Minibinder mutants against a GNAT-family acetyltransferase

The most distinctive residue of this site is the target's first methionine, an oily, flexible side chain in a loop at the edge of a strand. The target is an acetyltransferase of the GNAT family from Bacillota, and the sequence shown may be one domain of it. The binder is a 94-residue helical minibinder. Structures and binding effects alike are computed from modelled interfaces; nothing here is measured.

Target sequence: MISILFDKTNQRAIALDDNKEIGECTFIANNGIWTINHTIVDSNYQGQGIARRLVDQVVSQARLNQIKVSATCSYAQKLFEKDETYTDILAN
Starting binder, the first parent sequence: QNWIEMAERQGARASKGGFEEVHEFLENVAERLLPAQVQADEASRRGENAEPEYRRIYRGVYEIAMIVIDSLPDPEDRERLRALLELIMKLYAQ

Predicted complex (target, then binder):
Amino acid sequence: MISILFDKTNQRAIALDDNKEIGECTFIANNGIWTINHTIVDSNYQGQGIARRLVDQVVSQARLNQIKVSATCSYAQKLFEKDETYTDILAN
Amino acid sequence: QNWIEMAERQGARASKGGFEEVHEFLENVAERLLPAQVQADEASRRGENAEPEYRRIYRGVYEIAMIVIDSLPDPEDRERLRALLELIMKLYAQ
């Protein structure tokens, strides 16, 4: 079973297959902005939409905290450019 | 807003489903624990001791989740979902 959780202490969303970590989306918090800098999914788990679920977990938590989001990692940058549903929470 | 009442309603729906419905319920419960922490922080800003209130919310949500997990017939499914619940509480009860 694939679960997406928020690991606030380590500033990341994590993806788990039961208790096995199989992916993460990390961010850096600065000046009221969370900048996603790293999105990784284990190669055996790719093609299942897990990377998007990881980014969406970070975005969901940012919305709950009234935080804007930015990205330096290529996956999140492309996602934010292609999908207008993020426009309301993007920084700049 | 009453997080425990929301968890009770969502839990009642999940108990009528199967493993995937209970798994989704646990993920939704995890997402909602952060708003309870925000309310506790606001109370502390007003000089109130908020620790008993958010501990009550976490305990109430945990008890509901255990009941929902126990609705599943397969003991292996219950074990897997209990392990997930323990991880959720570890990550979000800090």

In the starting model, two binder helices hold the site. From helix 2, F19 and H23 rest against target M1, H23 also hydrogen-bonds to S3, E27 pairs with R53 and hydrogen-bonds to the backbone of I4, and E31 hydrogen-bonds to S60. From helix 5, L81 and L84 cover M1, L87, I88 and L91 cover L5, and R80 forms a salt bridge with D18.

The first mutant carries L87->F and Q94->E. Binder L87, on helix 5, lies against target L5; Q94, near the chain end, has no steady contact. The interaction between the target and the L87->F, Q94->E variant is predicted to be essentially unaffected, and the parent sequence stays. F87 reaches I14 and L16 as well as L5, but Y92 loses its packing on F6. The gain and the loss may offset each other.

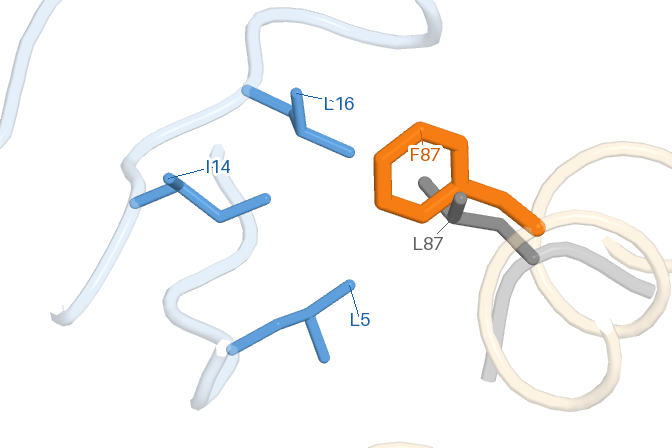
Close-up of L87->F, with the old side chain in gray, the new one in orange and target residues L5, I14 and L16 in blue. In every panel, a dashed line is a polar contact in that particular model; the text counts only contacts that most of the models share.

The next mutant combines S15->R, Q37->R, V38->R and R80->K. S15 sits away from the target, Q37 and V38 on helix 3 only graze K8 and N65, and R80 holds D18 through a salt bridge. According to the structural model, the four mutations together decrease binding to the target, so the parent sequence is kept. R38 gains a hydrogen bond to N65, yet K80 makes only marginal contact with M1 and D18. Lysine keeps the positive charge, so the weaker hold on D18 is a possible reason, not a proven one.

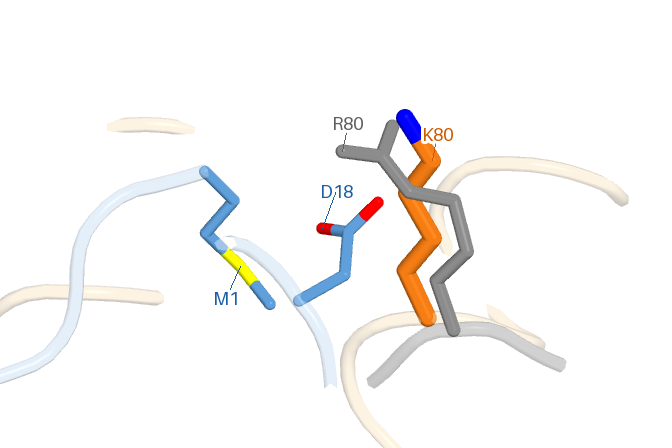
Close-up of R80->K with target residues M1 and D18.

A change is made to the binder: E31->Q, L81->K, L84->V and Y92->M. In the parent, E31 hydrogen-bonds to S60, L81 and L84 cover M1, and Y92 packs on F6 and hydrogen-bonds to its backbone. The predicted outcome for binding is a steep decline, and the mutant is dropped. The model no longer places the binder with confidence, so no new contacts can be read. One likely contributor is K81, which puts a charge where an oily side chain met M1.

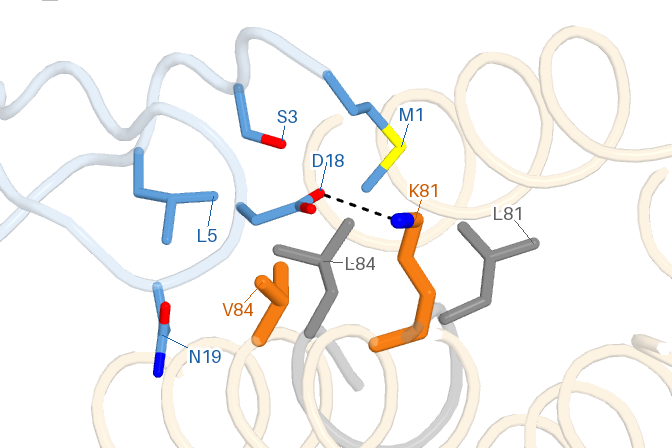
Close-up of L84->V and L81->K with target residues M1, S3, L5, D18 and N19.

Next come E27->L, E31->Q, R80->Q and L81->I. E27, midway along helix 2, pairs with R53 and hydrogen-bonds to the backbone of I4; E31 reaches S60, R80 reaches D18 and L81 covers M1. For this set, predicted binding to the target is far lower, and the parent sequence stands. The model finds no dependable arrangement. L27 and Q80 both remove charges that had opposite partners on the target, which probably hurts, though the shares cannot be separated.

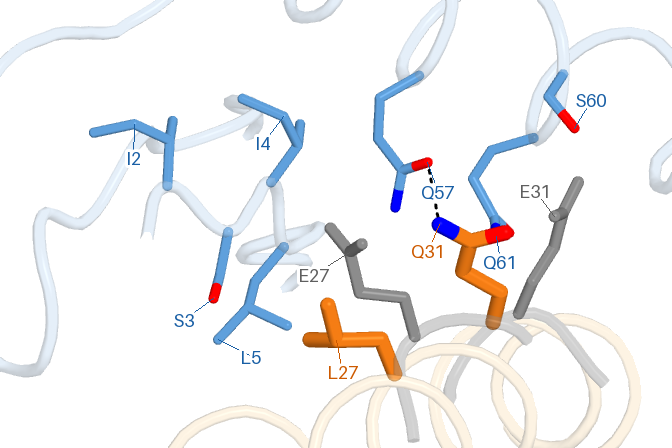
Close-up of E27->L and E31->Q with target residues I2, S3, I4, L5, Q57, S60 and Q61.

L87->F now returns, paired with I69->V. I69 is on helix 4, away from the target, while L87 again starts against L5. The interaction between the target and the I69->V, L87->F variant benefits, by prediction, and this mutant becomes the parent sequence. F87 again spans L5, I14 and L16; E31 gains packing on Q57 and Q94 on T9, while Y92 loses both its contacts with F6. The larger aromatic ring may help by covering more oily surface, but I69->V came with it and the credit stays shared.

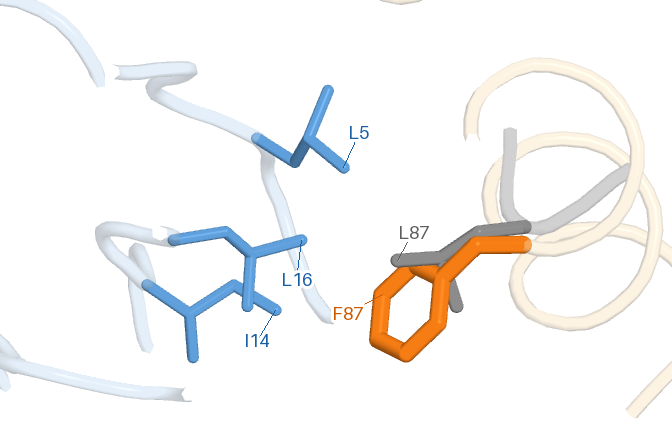
Close-up of L87->F with target residues L5, I14 and L16.

The next mutant has E27->I, E31->D, L84->I and I88->T. E27 holds R53 and the backbone of I4. E31 packs on Q57, hydrogen-bonds to S60, and through its own backbone hydrogen-bonds to Q61. L84 covers M1 and I88 covers L5. According to the structural model, these mutations greatly decrease binding to the target, and the parent sequence stays. The interface is not reliably placed. I27 cannot pair with R53, a plausible part of the loss.

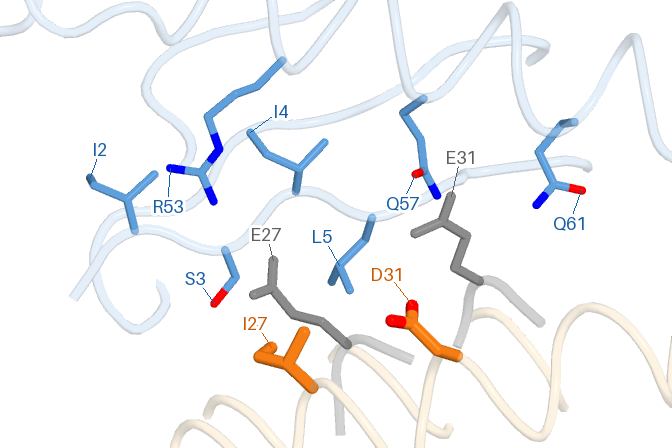
Close-up of E27->I and E31->D with target residues I2, S3, I4, L5, R53, Q57 and Q61.

A change is made to the binder: H23->Q and L91->H. H23, on helix 2, packs on M1 and hydrogen-bonds to S3; L91, near the end of helix 5, packs on L5 and D7. The predicted outcome is a large decline, and the mutant is set aside. No trustworthy pose remains to show new contacts. Histidine at 91 is more polar than leucine, which probably suits L5 less well.

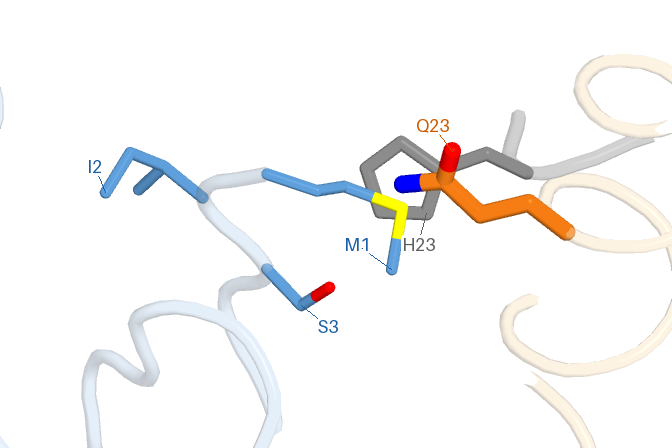
Close-up of H23->Q with target residues M1, I2 and S3.

In the following mutant, F87->L restores the original leucine and Y92->H comes with it. F87 touches L5, I14 and L16; Y92 has no steady contact in this parent. For F87->L, Y92->H, predicted binding to the target is higher, and the mutant becomes the parent sequence. L87 packs on L5 alone, and H92 stays free of the target. Fewer contacts accompany a better result, so the contacts do not explain it.

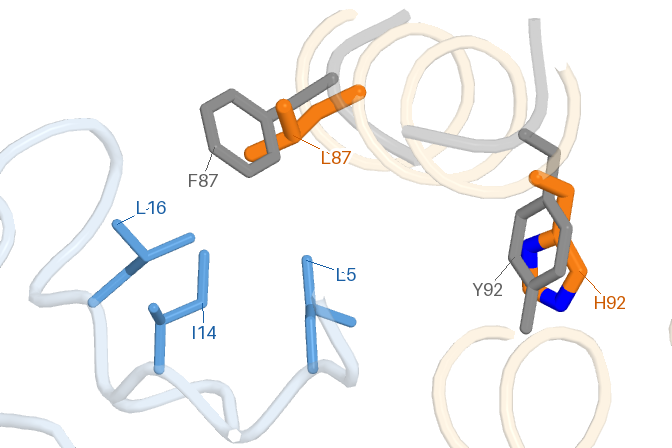
Close-up of F87->L and Y92->H with target residues L5, I14 and L16.

F19->L and H23->E come next, both on helix 2. F19 packs on M1, and H23 packs on M1 while hydrogen-bonding to S3. The interaction between the target and this variant suffers badly in the prediction, and the parent sequence is retained. The binding pose is no longer well defined. L19 is still oily but lacks the aromatic ring, and E23 brings a negative charge beside M1; either could contribute.

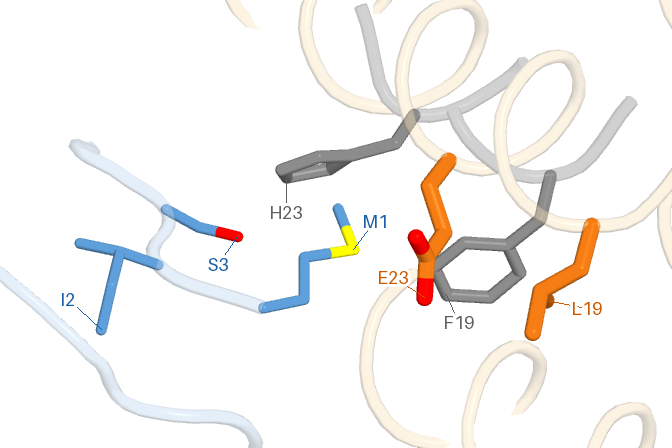
Close-up of H23->E and F19->L with target residues M1, I2 and S3.

The next pair is L81->M and I88->F on helix 5, where L81 covers M1 and I88 covers L5. According to the structural model, the pair decreases binding to the target by a wide margin, and it is not carried forward. M81 still packs on M1, but F88 has no steady contact. L84 loses M1 and E31 loses Q57, while L34 gains F6 and Q61. The bulkier ring at 88 may fit poorly against L5.

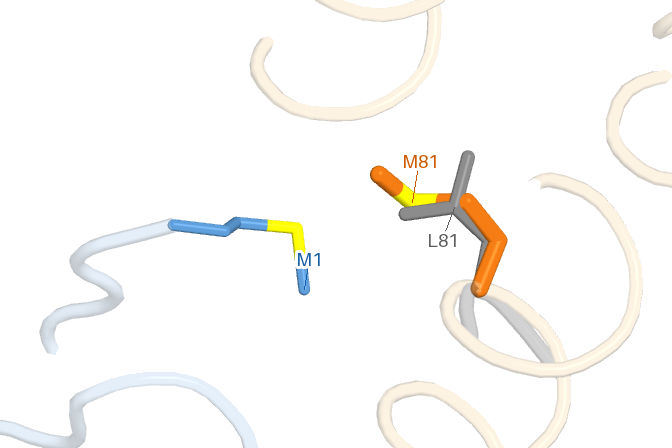
Close-up of L81->M with target residue M1.

A change is made to the binder: F19->V and L84->A. F19 packs on M1, and L84 on M1 and L5. The predicted outcome for binding is a marked decline, so the parent sequence remains. The model offers no firm interface. Both new side chains are smaller, and probably leave M1 less well covered.

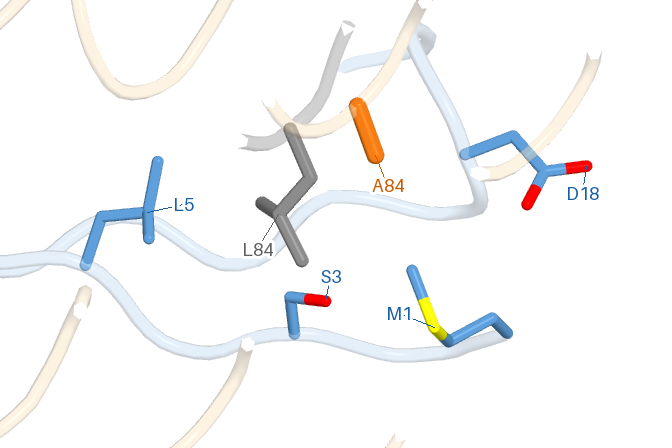
Close-up of L84->A with target residues M1, S3, L5 and D18.

Four mutations follow: H23->R, R32->S, R80->H and L87->F. H23 touches M1 and S3, R32 only brushes S60, R80 pairs with D18 and L87 packs on L5. For this mutant, predicted binding to the target is much lower, and the parent sequence is kept. Its pose is uncertain. Because F87 appeared earlier without such a loss, the changes at 23 and 80 look like likelier causes, though R32->S is not excluded.

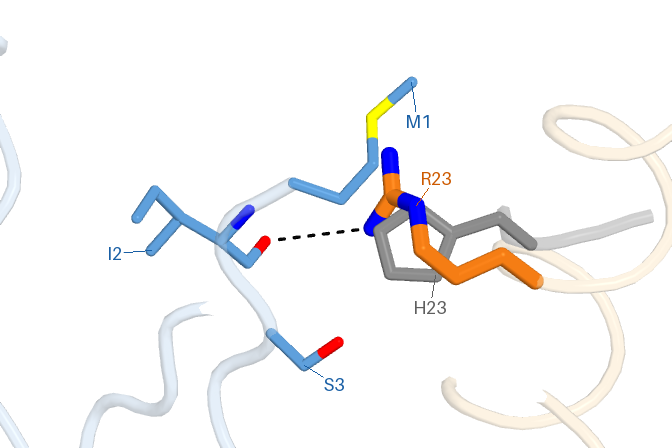
Close-up of H23->R with target residues M1, I2 and S3.

E31->Y and I88->R are tried together. E31 packs on Q57 and S60, hydrogen-bonds to S60, and makes its backbone hydrogen bond to Q61; I88 packs on L5. The interaction between the target and this variant suffers heavily, by prediction, and the parent sequence stays. Y31 keeps only packing on S60. R88 still packs on L5 and hydrogen-bonds to the backbone of I4, L34 gains Q61 and L84 gains S3, but E27 loses its salt bridge with R53. The lost polar contacts probably outweigh the new ones.

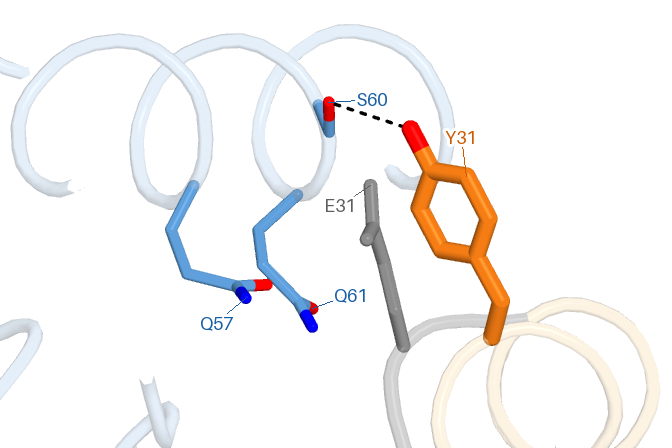
Close-up of E31->Y with target residues Q57, S60 and Q61.

H23->W and L91->Q revisit two positions: H23 against M1 and S3, L91 against L5 and D7. According to the structural model, the mutations sharply decrease binding to the target, and they are not kept. The new contacts cannot be trusted. Q91 swaps an oily side chain for a polar one beside L5, a likely cost.

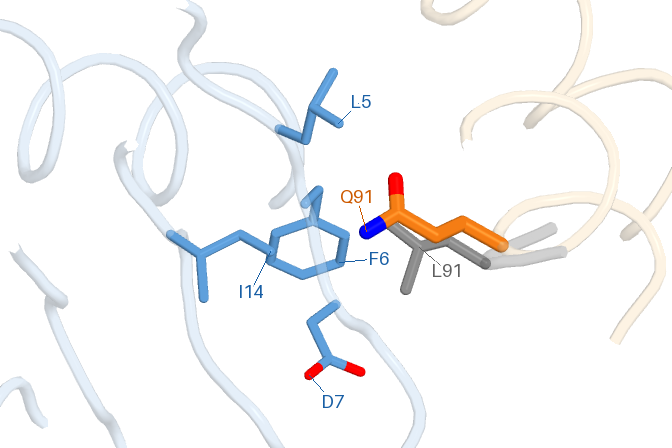
Close-up of L91->Q, the variant laid onto the earlier design's pose, with target residues L5, F6, D7 and I14.

A change is made to the binder: E27->D, R32->Q, R80->Q and L87->A. E27 holds R53 and the backbone of I4, R32 brushes S60, R80 pairs with D18 and L87 packs on L5. The predicted outcome is a large decline, and the parent sequence stays. The whole pose shifts. D27 meets S3 instead of R53, Q80 packs on D18 without a salt bridge, A87 only grazes L16, and E31 exchanges S60 and Q61 for a hydrogen bond to Q57. Aspartate keeps the charge but is shorter, which may be why R53 is lost.

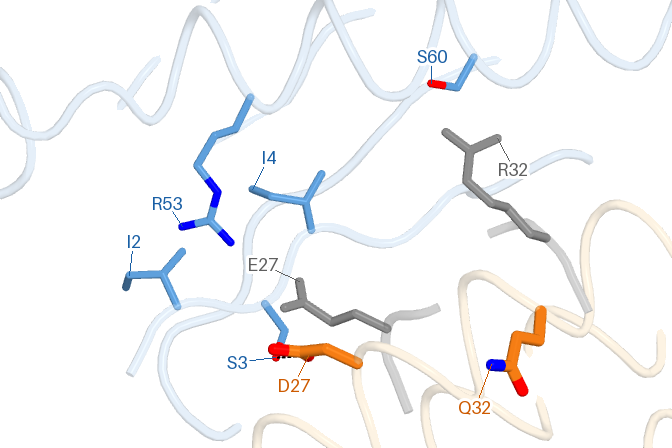
Close-up of E27->D and R32->Q with target residues I2, S3, I4, R53 and S60.

Next are R80->T and Q94->M. R80 pairs with D18; Q94 packs on and hydrogen-bonds to T9. For this mutant, predicted binding to the target is far lower, and the parent sequence is unchanged. No settled pose emerges. T80 has no charge to offer D18, a probable part of the loss.

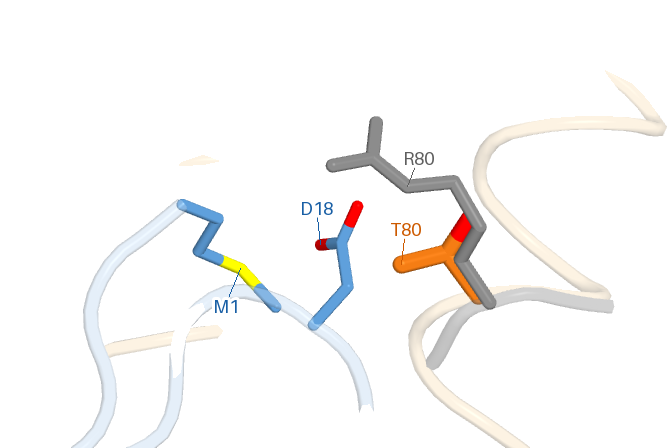
Close-up of R80->T with target residues M1 and D18.

The last mutant carries E24->R, Q39->H, A50->P and I67->R. Only Q39, on helix 3, comes near the target, grazing N65; E24 on helix 2 and A50 and I67 on helix 4 have no steady contact. The interaction between the target and this variant benefits, by prediction, and it becomes the parent sequence. None of the four new residues touches the target steadily, and Q94 loses its packing on T9. The contacts do not explain the gain.

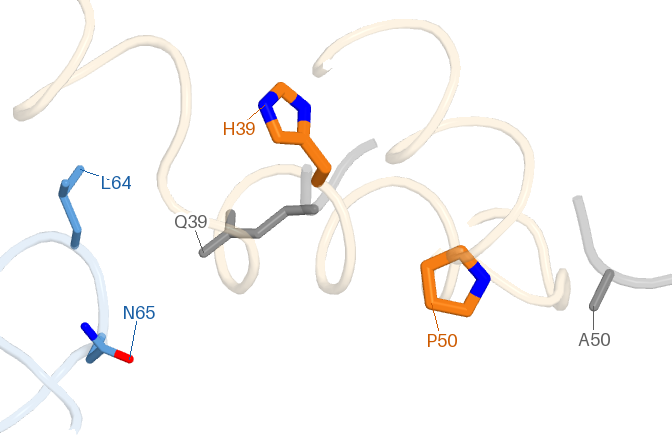
Close-up of Q39->H and A50->P with target residues L64 and N65.

This is the best design overall, predicted to bind far better than the start. It differs by E24->R, Q39->H, A50->P, I67->R, I69->V and Y92->H.

Final binder: QNWIEMAERQGARASKGGFEEVHRFLENVAERLLPAQVHADEASRRGENPEPEYRRIYRGVYEIAMRVVDSLPDPEDRERLRALLELIMKLHAQ

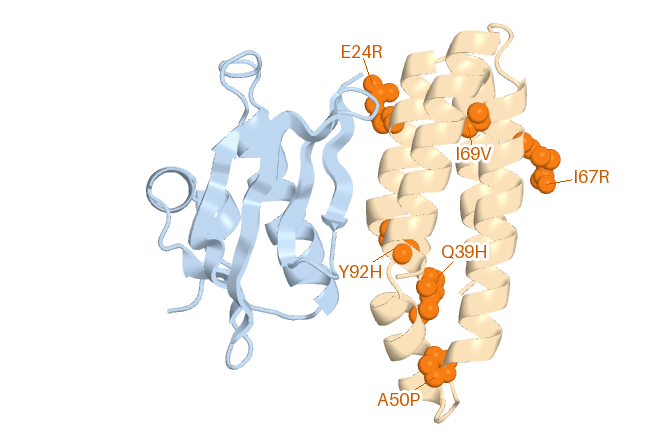
The whole final complex, with the target in pale blue, the binder in pale orange and the side chains that differ from the start as orange spheres.

The predictions favor a binder that covers target M1 and L5 with oily side chains and meets the charged residues around them with opposite charges. F19, L81 and L84 serve M1, and I88 and L91 serve L5; every set that alters any of them fares far worse, even when the replacement is also oily. Position 87 is looser: leucine and phenylalanine both appear in improved designs, while alanine appears only in a failing set. H23 is best left as histidine, since glutamine, glutamate, arginine and tryptophan all sit in sets that lose heavily.

Among the polar positions, E27 needs its negative charge and probably its length to hold R53, and E31 is best kept for S60 and its neighbors. R80 is favored as arginine opposite D18; the set with lysine does worse, and those with glutamine, histidine or threonine do far worse. These mutations always came in groups, so no single one is proven harmful. The improved designs leave all these contact residues in place and change mostly positions away from the target, for reasons the contacts do not show.